# Substitutions in a minibinder against acyl carrier protein

The starting design is a 65-residue minibinder that rests its first and third helices against an acyl carrier protein from Pseudomonadota. All structures and binding effects described here are computed, not measured.

Target sequence: MSTFMKSLVNRLSFAEKKQEPVEITEASIKLWLVQRMAKQLKIDPADVETDRSFDSYGLDSIVAVQVAGDLEKFLEQRLSPALLFEHRSIDELTRYLASELVTSEA

Starting binder: SPAERRKRMKKLAKAARGVFRMVDAGVDDDEKMEEILEEMKEIVAESDDEDARRLYNEAKRRKNQ

Predicted starting complex, target first:
Amino acid sequence: MSTFMKSLVNRLSFAEKKQEPVEITEASIKLWLVQRMAKQLKIDPADVETDRSFDSYGLDSIVAVQVAGDLEKFLEQRLSPALLFEHRSIDELTRYLASELVTSEA
Amino acid sequence: SPAERRKRMKKLAKAARGVFRMVDAGVDDDEKMEEILEEMKEIVAESDDEDARRLYNEAKRRKNQ
């Protein structure tokens, strides 16, 4: 990489906002949900079972609504606040969101 | 029934989202939030669903924060 290109990249990074764009894919949605669940449960993300129901983890309705709201912020899309009541696990919710949001971008 | 619970929780979740958004945005509209909380209270009173009552209580708690 040339010195000019490295300098240009540094200037753009230096002037950019603190937020980094995240590409929305089925994989990034699943990862987000795993990390959010791990934070909630105070366990290692690797220990999150993505096919286990939110109810069986002991998530109450307060957390369920909050996670849906956090998802809206992550996806920059309006979402039903009832998502975790309609989709019972990370796998189910991820598949639904991917089918709704991850379209045409190949 | 599971279907009735989902319908009830959808209504409550939408109402709670309205309160949470107003609180997060710093909107000072206590009268509107109380109107929403009253609607939630009526829905909660029609069922024995402890999750529904906890969601109502959390929305109320956040408004009073």
């Amino acid at each position: 990489m040339s010195t000019f290109m490295k300098s240009l990249v540094n200037r753009l990074s230096f002037a950019e906002k603190k937020q980094e764009p995240v590409e929305i894919t089925e994989a990034s949605i699943k990862l987000w949900l795993v990390q959010r669940m791990a934070k909630q449960l105070k366990i290692d993300p690797a220990d999150v079972e993505t096919d286990r129901s939110f109810d069986s983890y002991g998530l109450d309705s307060i957390v369920a609504v909050q996670v849906a709201g956090d998802l809206e912020k992550f996806l920059e899309q309006r979402l039903s606040p009832a998502l975790l009541f309609e989709h019972r696990s990370i796998d189910e919710l991820t598949r639904y969101l991917a089918s709704e949001l991850v379209t045409s971008e190949a | 029934s599971p279907a009735e619970r989902r319908k009830r929780m959808k209504k409550l979740a939408k109402a709670a989202r309205g309160v949470f958004r107003m609180v997060d945005a710093g909107v000072d509209d206590d009268e509107k939030m109380e109107e929403i909380l009253e609607e939630m209270k009526e829905i909660v009173a029609e069922s024995d669903d402890e999750d529904a009552r906890r969601l109502y209580n959390e929305a109320k708690r956040r408004k009073n924060q």

Along binder helix 1, M9, K10, A13 and K14 cover a patch formed by target P81, A82, F85 and E86. Farther along, R17 and R21 form salt bridges with target E72, and F20 lies against target V65. From helix 3, D51, R54, L55 and E58 meet the target surface around D60, S61, I62 and V65.

Each variant is built from the best design so far, called the incumbent, and compared with it.

## M9S

Binder M9, which lies against target F85, becomes serine. Per the model, this probably impairs recognition of the target. No reliable pose emerges, but serine is plausibly too short and polar to cover the aromatic ring as methionine does.

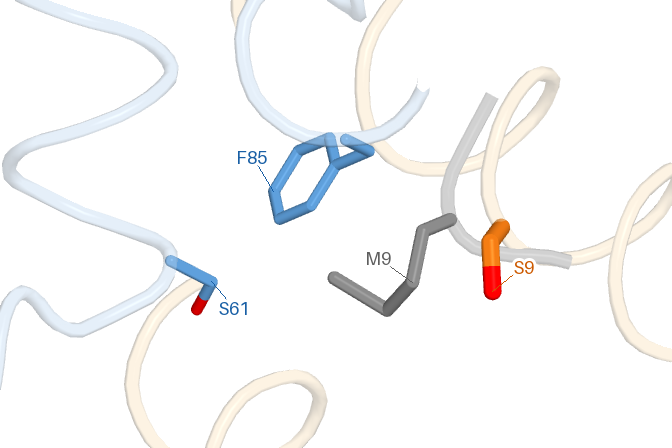
M9S laid onto the earlier pose near target S61 and F85, with the old side chain gray, the new one orange and target residues blue. Throughout, dashed lines are the polar contacts of just the one model drawn; the text counts only contacts that most of the models share.

## K10N and R17Y

Binder K10 touches target A82 and pairs with E86, while binder R17 pairs with target E72 and touches P81. They become asparagine and tyrosine, respectively. What follows for predicted binding is impairment. The pose is uncertain, and although both substitutions remove a positive charge, neither can be blamed individually.

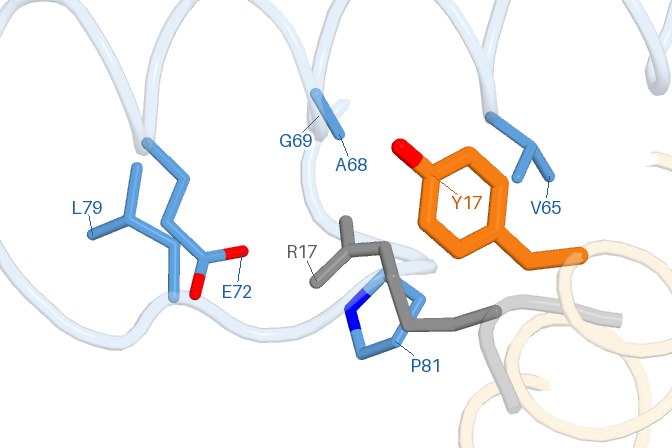
R17Y near target V65, E72, L79 and P81.

## R21K

Lysine replaces binder R21, which pairs with target E72 close to the like charge of target R78. This renders the binder less potent in modelled binding, with no dependable pose. Since the charge is retained, arginine's reach or its broader hydrogen-bonding group may be what matters.

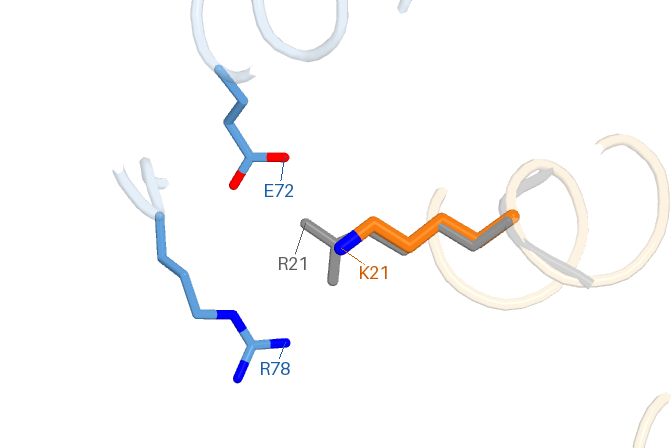
R21K laid onto the earlier pose beside target E72 and R78.

## A13V

Binder A13 sits against target P81 and A82. Valine, placed here, yields what is predicted to be a looser binder. The complex cannot be placed with confidence, but a branched side chain may crowd a space suited to a methyl group. Valine also favors helices less than alanine does.

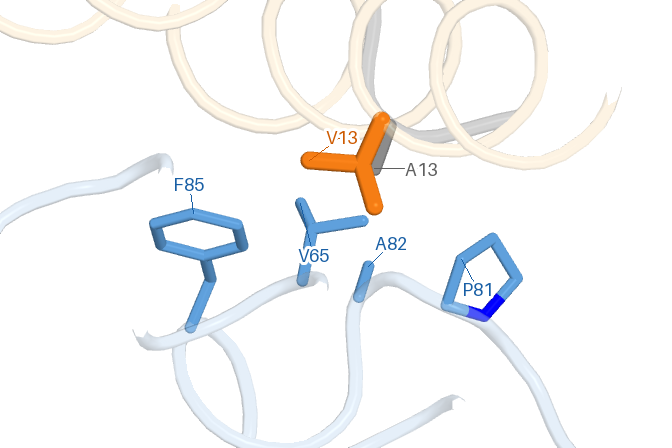
A13V laid onto the earlier pose near target P81, A82 and F85.

## A13W

The same alanine, facing target P81 and A82, becomes tryptophan. The change seems to hurt predicted binding greatly. No trustworthy pose is available, though a larger penalty for a larger side chain suggests that the helix approaches the target too closely to accept bulk here.

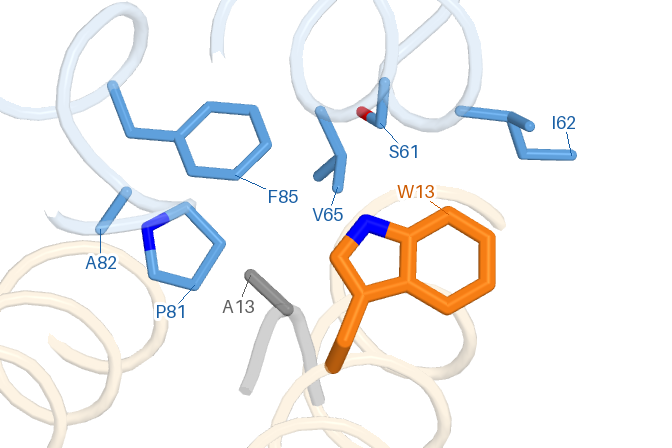
A13W among target V65, P81, A82 and F85.

## K10I

Isoleucine replaces binder K10, which contacts target A82 and forms a salt bridge with E86. The variant gains predicted affinity and becomes the incumbent.

I10 still touches both target residues without the salt bridge, and binder D51 gains contact with target D60. A compact hydrophobic side chain probably fits this patch well enough to outweigh the lost charge pair.

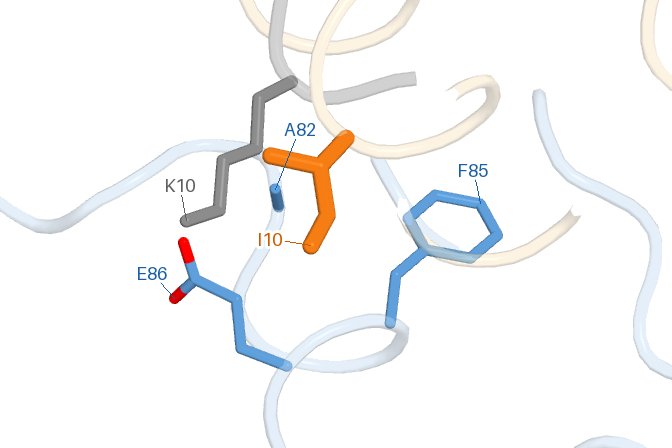
K10I beside target A82, F85 and E86.

## I10Y

The new binder I10, resting on target A82 and E86, becomes tyrosine. Per the model, this probably impairs recognition severely, so isoleucine stays. The binding mode is unresolved, but the long, rigid ring may not fit where a compact aliphatic group does.

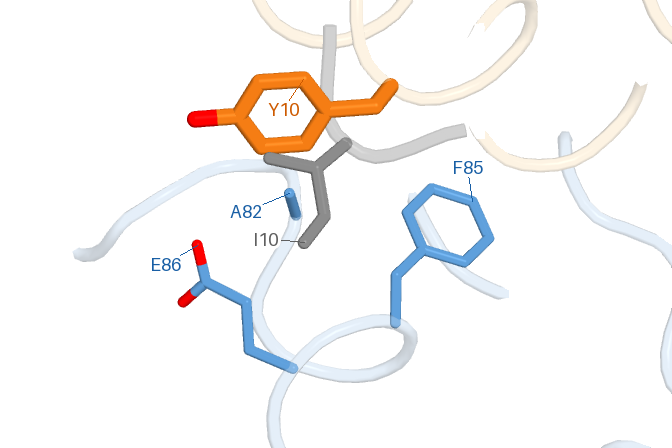
I10Y beside target A82, F85 and E86.

## D51N

In helix 3, binder D51 hydrogen-bonds with the backbone and side chain of target S61 and lies against the like-charged target D60. It is changed to asparagine, and a large impairment of computed binding follows.

There is no reliable structure to inspect. Removing a repulsion might look helpful, but a carboxylate accepts hydrogen bonds more strongly than an amide, and the bonds to target S61 may matter more.

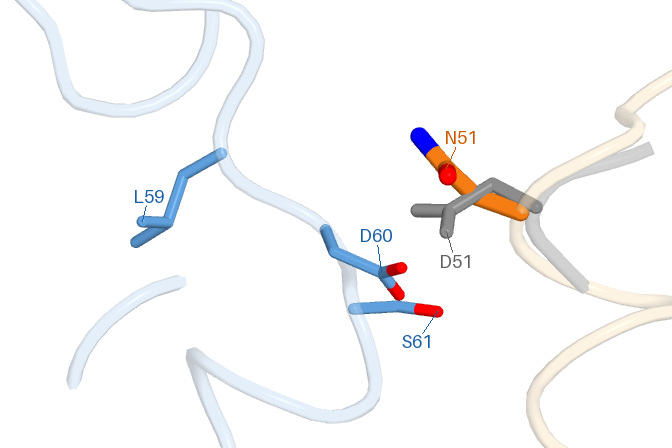
D51N near target L59, D60 and S61.

## R17Q

In the incumbent, binder R17 pairs with target E72, touches P81 and hydrogen-bonds to the V65 backbone. Glutamine here is predicted to render the binder less potent.

Q17 keeps the contact with target P81 and bonds to the backbone of target L79 instead. In this setting, that apparently does not repay the loss of arginine's interactions.

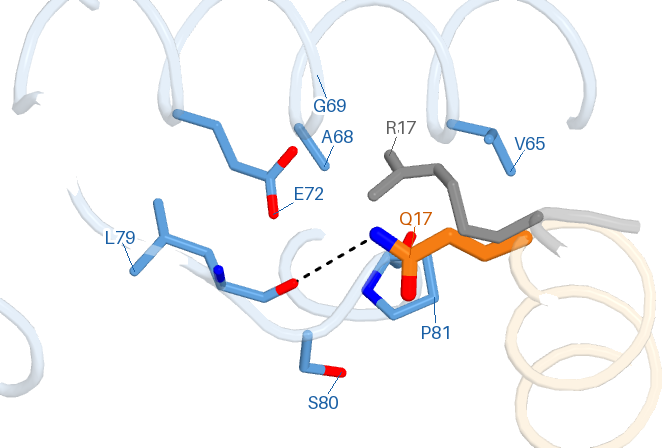
R17Q among target V65, E72, L79 and P81.

## I10R and A13P

Arginine replaces binder I10, which touches target A82 and E86, and proline replaces binder A13, now against target A82 and F85. Applied together, they yield a far looser binder in the prediction, with no settled pose. Proline may disrupt helix 1 and arginine may forfeit isoleucine's fit, but their effects cannot be separated.

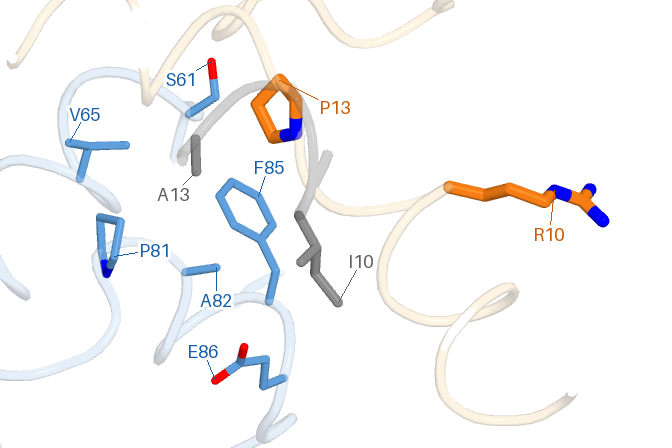
I10R and A13P laid onto the earlier pose near target A82, F85 and E86.

## L55H

Binder L55, nestled among target S61, I62 and V65, becomes histidine. The change seems to hurt modelled binding badly. The geometry is uncertain, but a polar ring is probably a poor match for this largely hydrophobic surface.

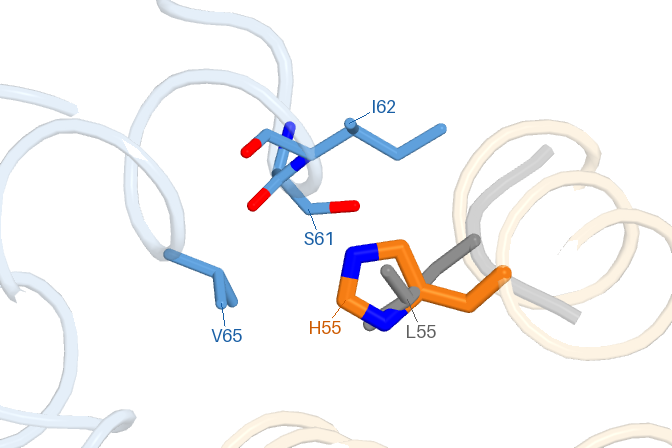
L55H among target S61, I62 and V65.

## K14Y

Tyrosine replaces binder K14, which touches target P81. This variant gains computed affinity and becomes the incumbent, carrying K10I with it.

Y14 lies across target S80, P81 and A82 and hydrogen-bonds to S80, while binder A13 regains contact with target P81. Aromatic rings often sit well against proline, so the broader coverage is a likely reason.

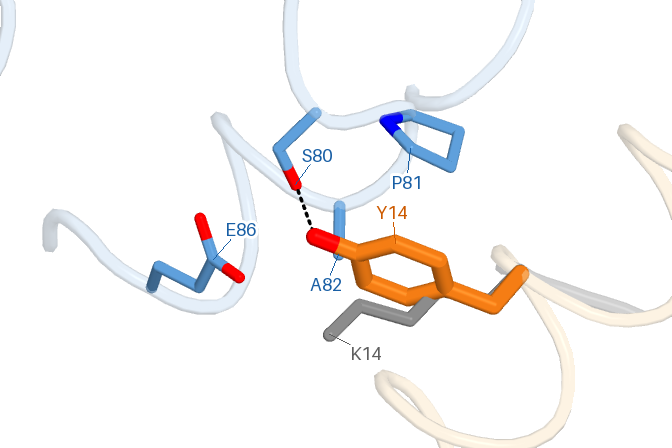
K14Y beside target S80, P81 and A82.

## Y14Q and R17S

Binder Y14, spanning target S80 to A82, becomes glutamine. Binder R17, currently engaging target E72, P81 and the L79 backbone, becomes serine. Per the model, the pair probably enhances recognition, and both substitutions enter the incumbent.

Q14 and S17 each touch only target P81, which binder A13 no longer reaches. Binder R21 takes over the hydrogen bond to the target L79 backbone, perhaps because the small serine leaves it room. With so much contact lost, the structure does not fully explain the gain, and neither substitution can take sole credit.

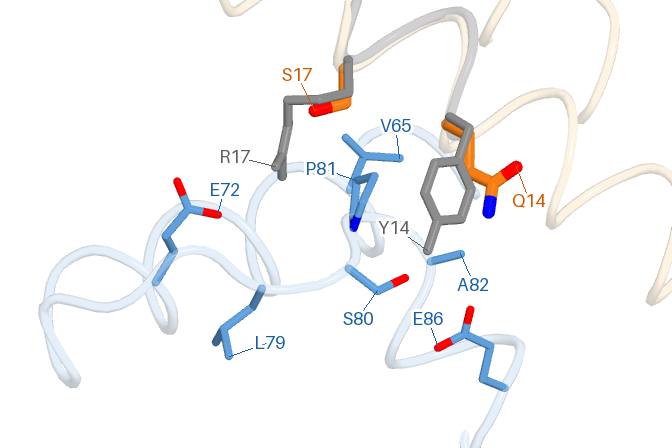
Y14Q and R17S near target E72, L79, S80 and P81.

## R54T

Binder R54, which now only grazes target D60 and I62, is changed to threonine. The expected consequence is impaired binding.

T54 rests on target I62, and binder D51 no longer has the charge of target D60 close by. These contacts do not explain the decline, though threonine's weaker preference for helices could contribute.

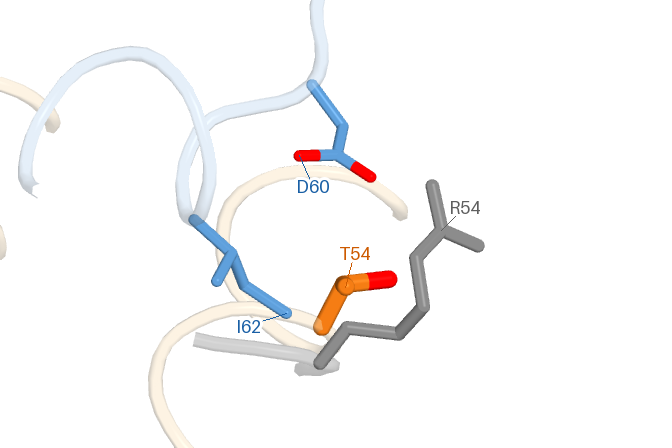
R54T beside target D60 and I62.

## R6P and L55V

Proline replaces binder R6, which hydrogen-bonds from helix 1 to the backbone of target F85 and E86. Valine replaces binder L55, against target S61, I62 and V65. Together they render the binder far less potent in predicted binding.

No convincing pose results. Proline cannot donate arginine's hydrogen bonds and valine has less reach than leucine, so either or both could be responsible.

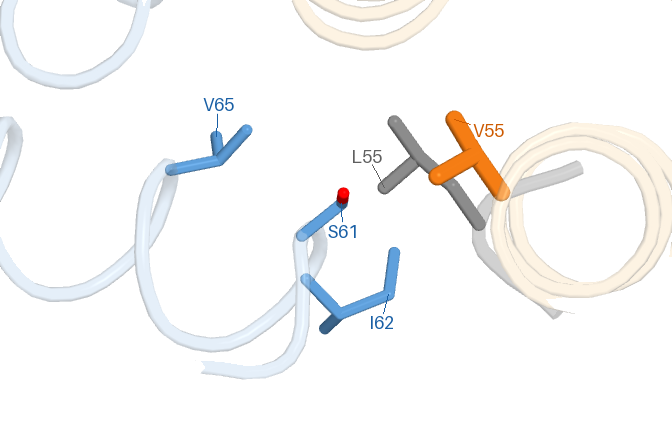
L55V among target S61, I62 and V65.

## R6M and L55H

Binder R6, bonded to the target backbone at F85 and E86, becomes methionine, while binder L55, on target S61, I62 and V65, becomes histidine. Applied to the incumbent, these are computed to yield a much looser binder.

M6 touches target F85 without the hydrogen bonds. H55 bonds to target S61 and keeps I62 but loses V65. Binder F20 gains contact with target I62, and binder D24 pairs with target K73, yet binder M9, I10 and A13 lose target F85, E86 and A82, respectively. This suggests that helix 1 shifts off its patch. L55H was harmful alone in an earlier incumbent, but the share due to R6M is unknown.

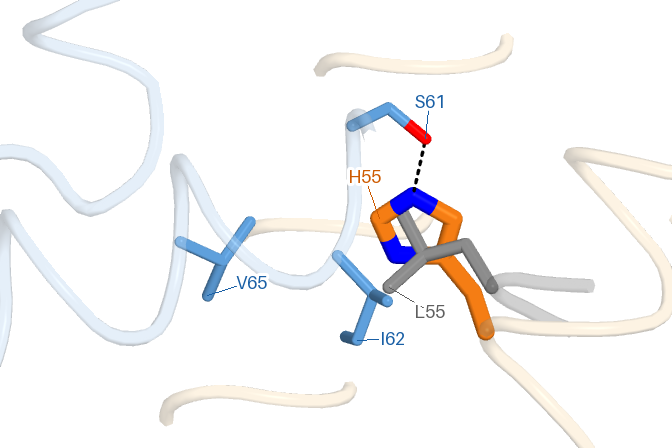
L55H beside target S61, I62 and V65.

## Q14R

Binder Q14, against target P81, becomes arginine. The change seems to do essentially nothing to predicted binding, and the incumbent stays.

R14 keeps that contact and adds a salt bridge to target E86. Such a pair may barely repay the cost of shedding water and ordering a flexible side chain.

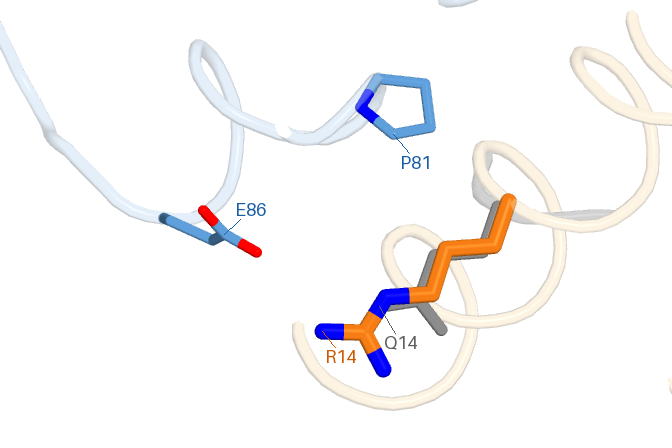
Q14R beside target P81 and E86.

## The final design

The best design overall carries K10I, K14Q and R17S. It is predicted to bind far better than the start, and its interface is modelled with confidence.

Final binder: SPAERRKRMIKLAQAASGVFRMVDAGVDDDEKMEEILEEMKEIVAESDDEDARRLYNEAKRRKNQ

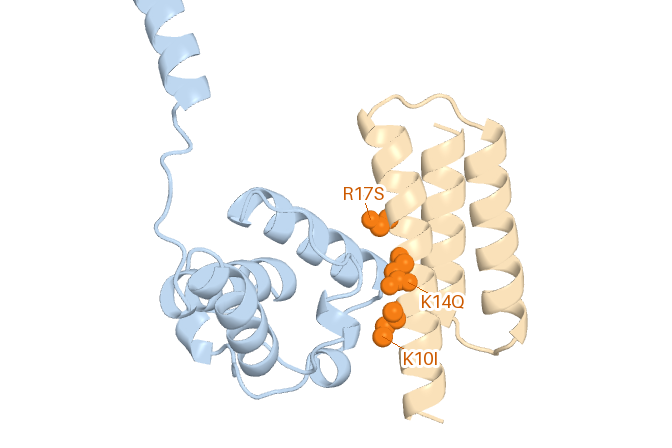
The whole final complex, with the target pale blue, the binder pale orange and the side chains that differ from the start as orange spheres.

## What this target wants from a binder

On helix 1, the predictions favor well-fitted hydrophobic side chains: methionine at 9 against target F85, isoleucine at 10 against target A82 and E86, and a small alanine at 13. Arginine is preferred at 21, where it reaches target E72 and the L79 backbone. Beside target P81, position 14 accepts glutamine or arginine when 17 is serine. Binder R6 bonds to the target backbone, although its contribution is never isolated.

On helix 3, they favor aspartate at 51 for hydrogen bonds to target S61, leucine at 55 against target I62 and V65, and arginine over threonine at 54. Binder F20 and E58 also cover that hydrophobic surface but are untested.

The predictions argue against bulk at binder position 13, tyrosine at 10, polar replacements at 9 or 55, and even the seemingly mild D51N and R21K. At this site, they reward side-chain fit more consistently than an extra salt bridge.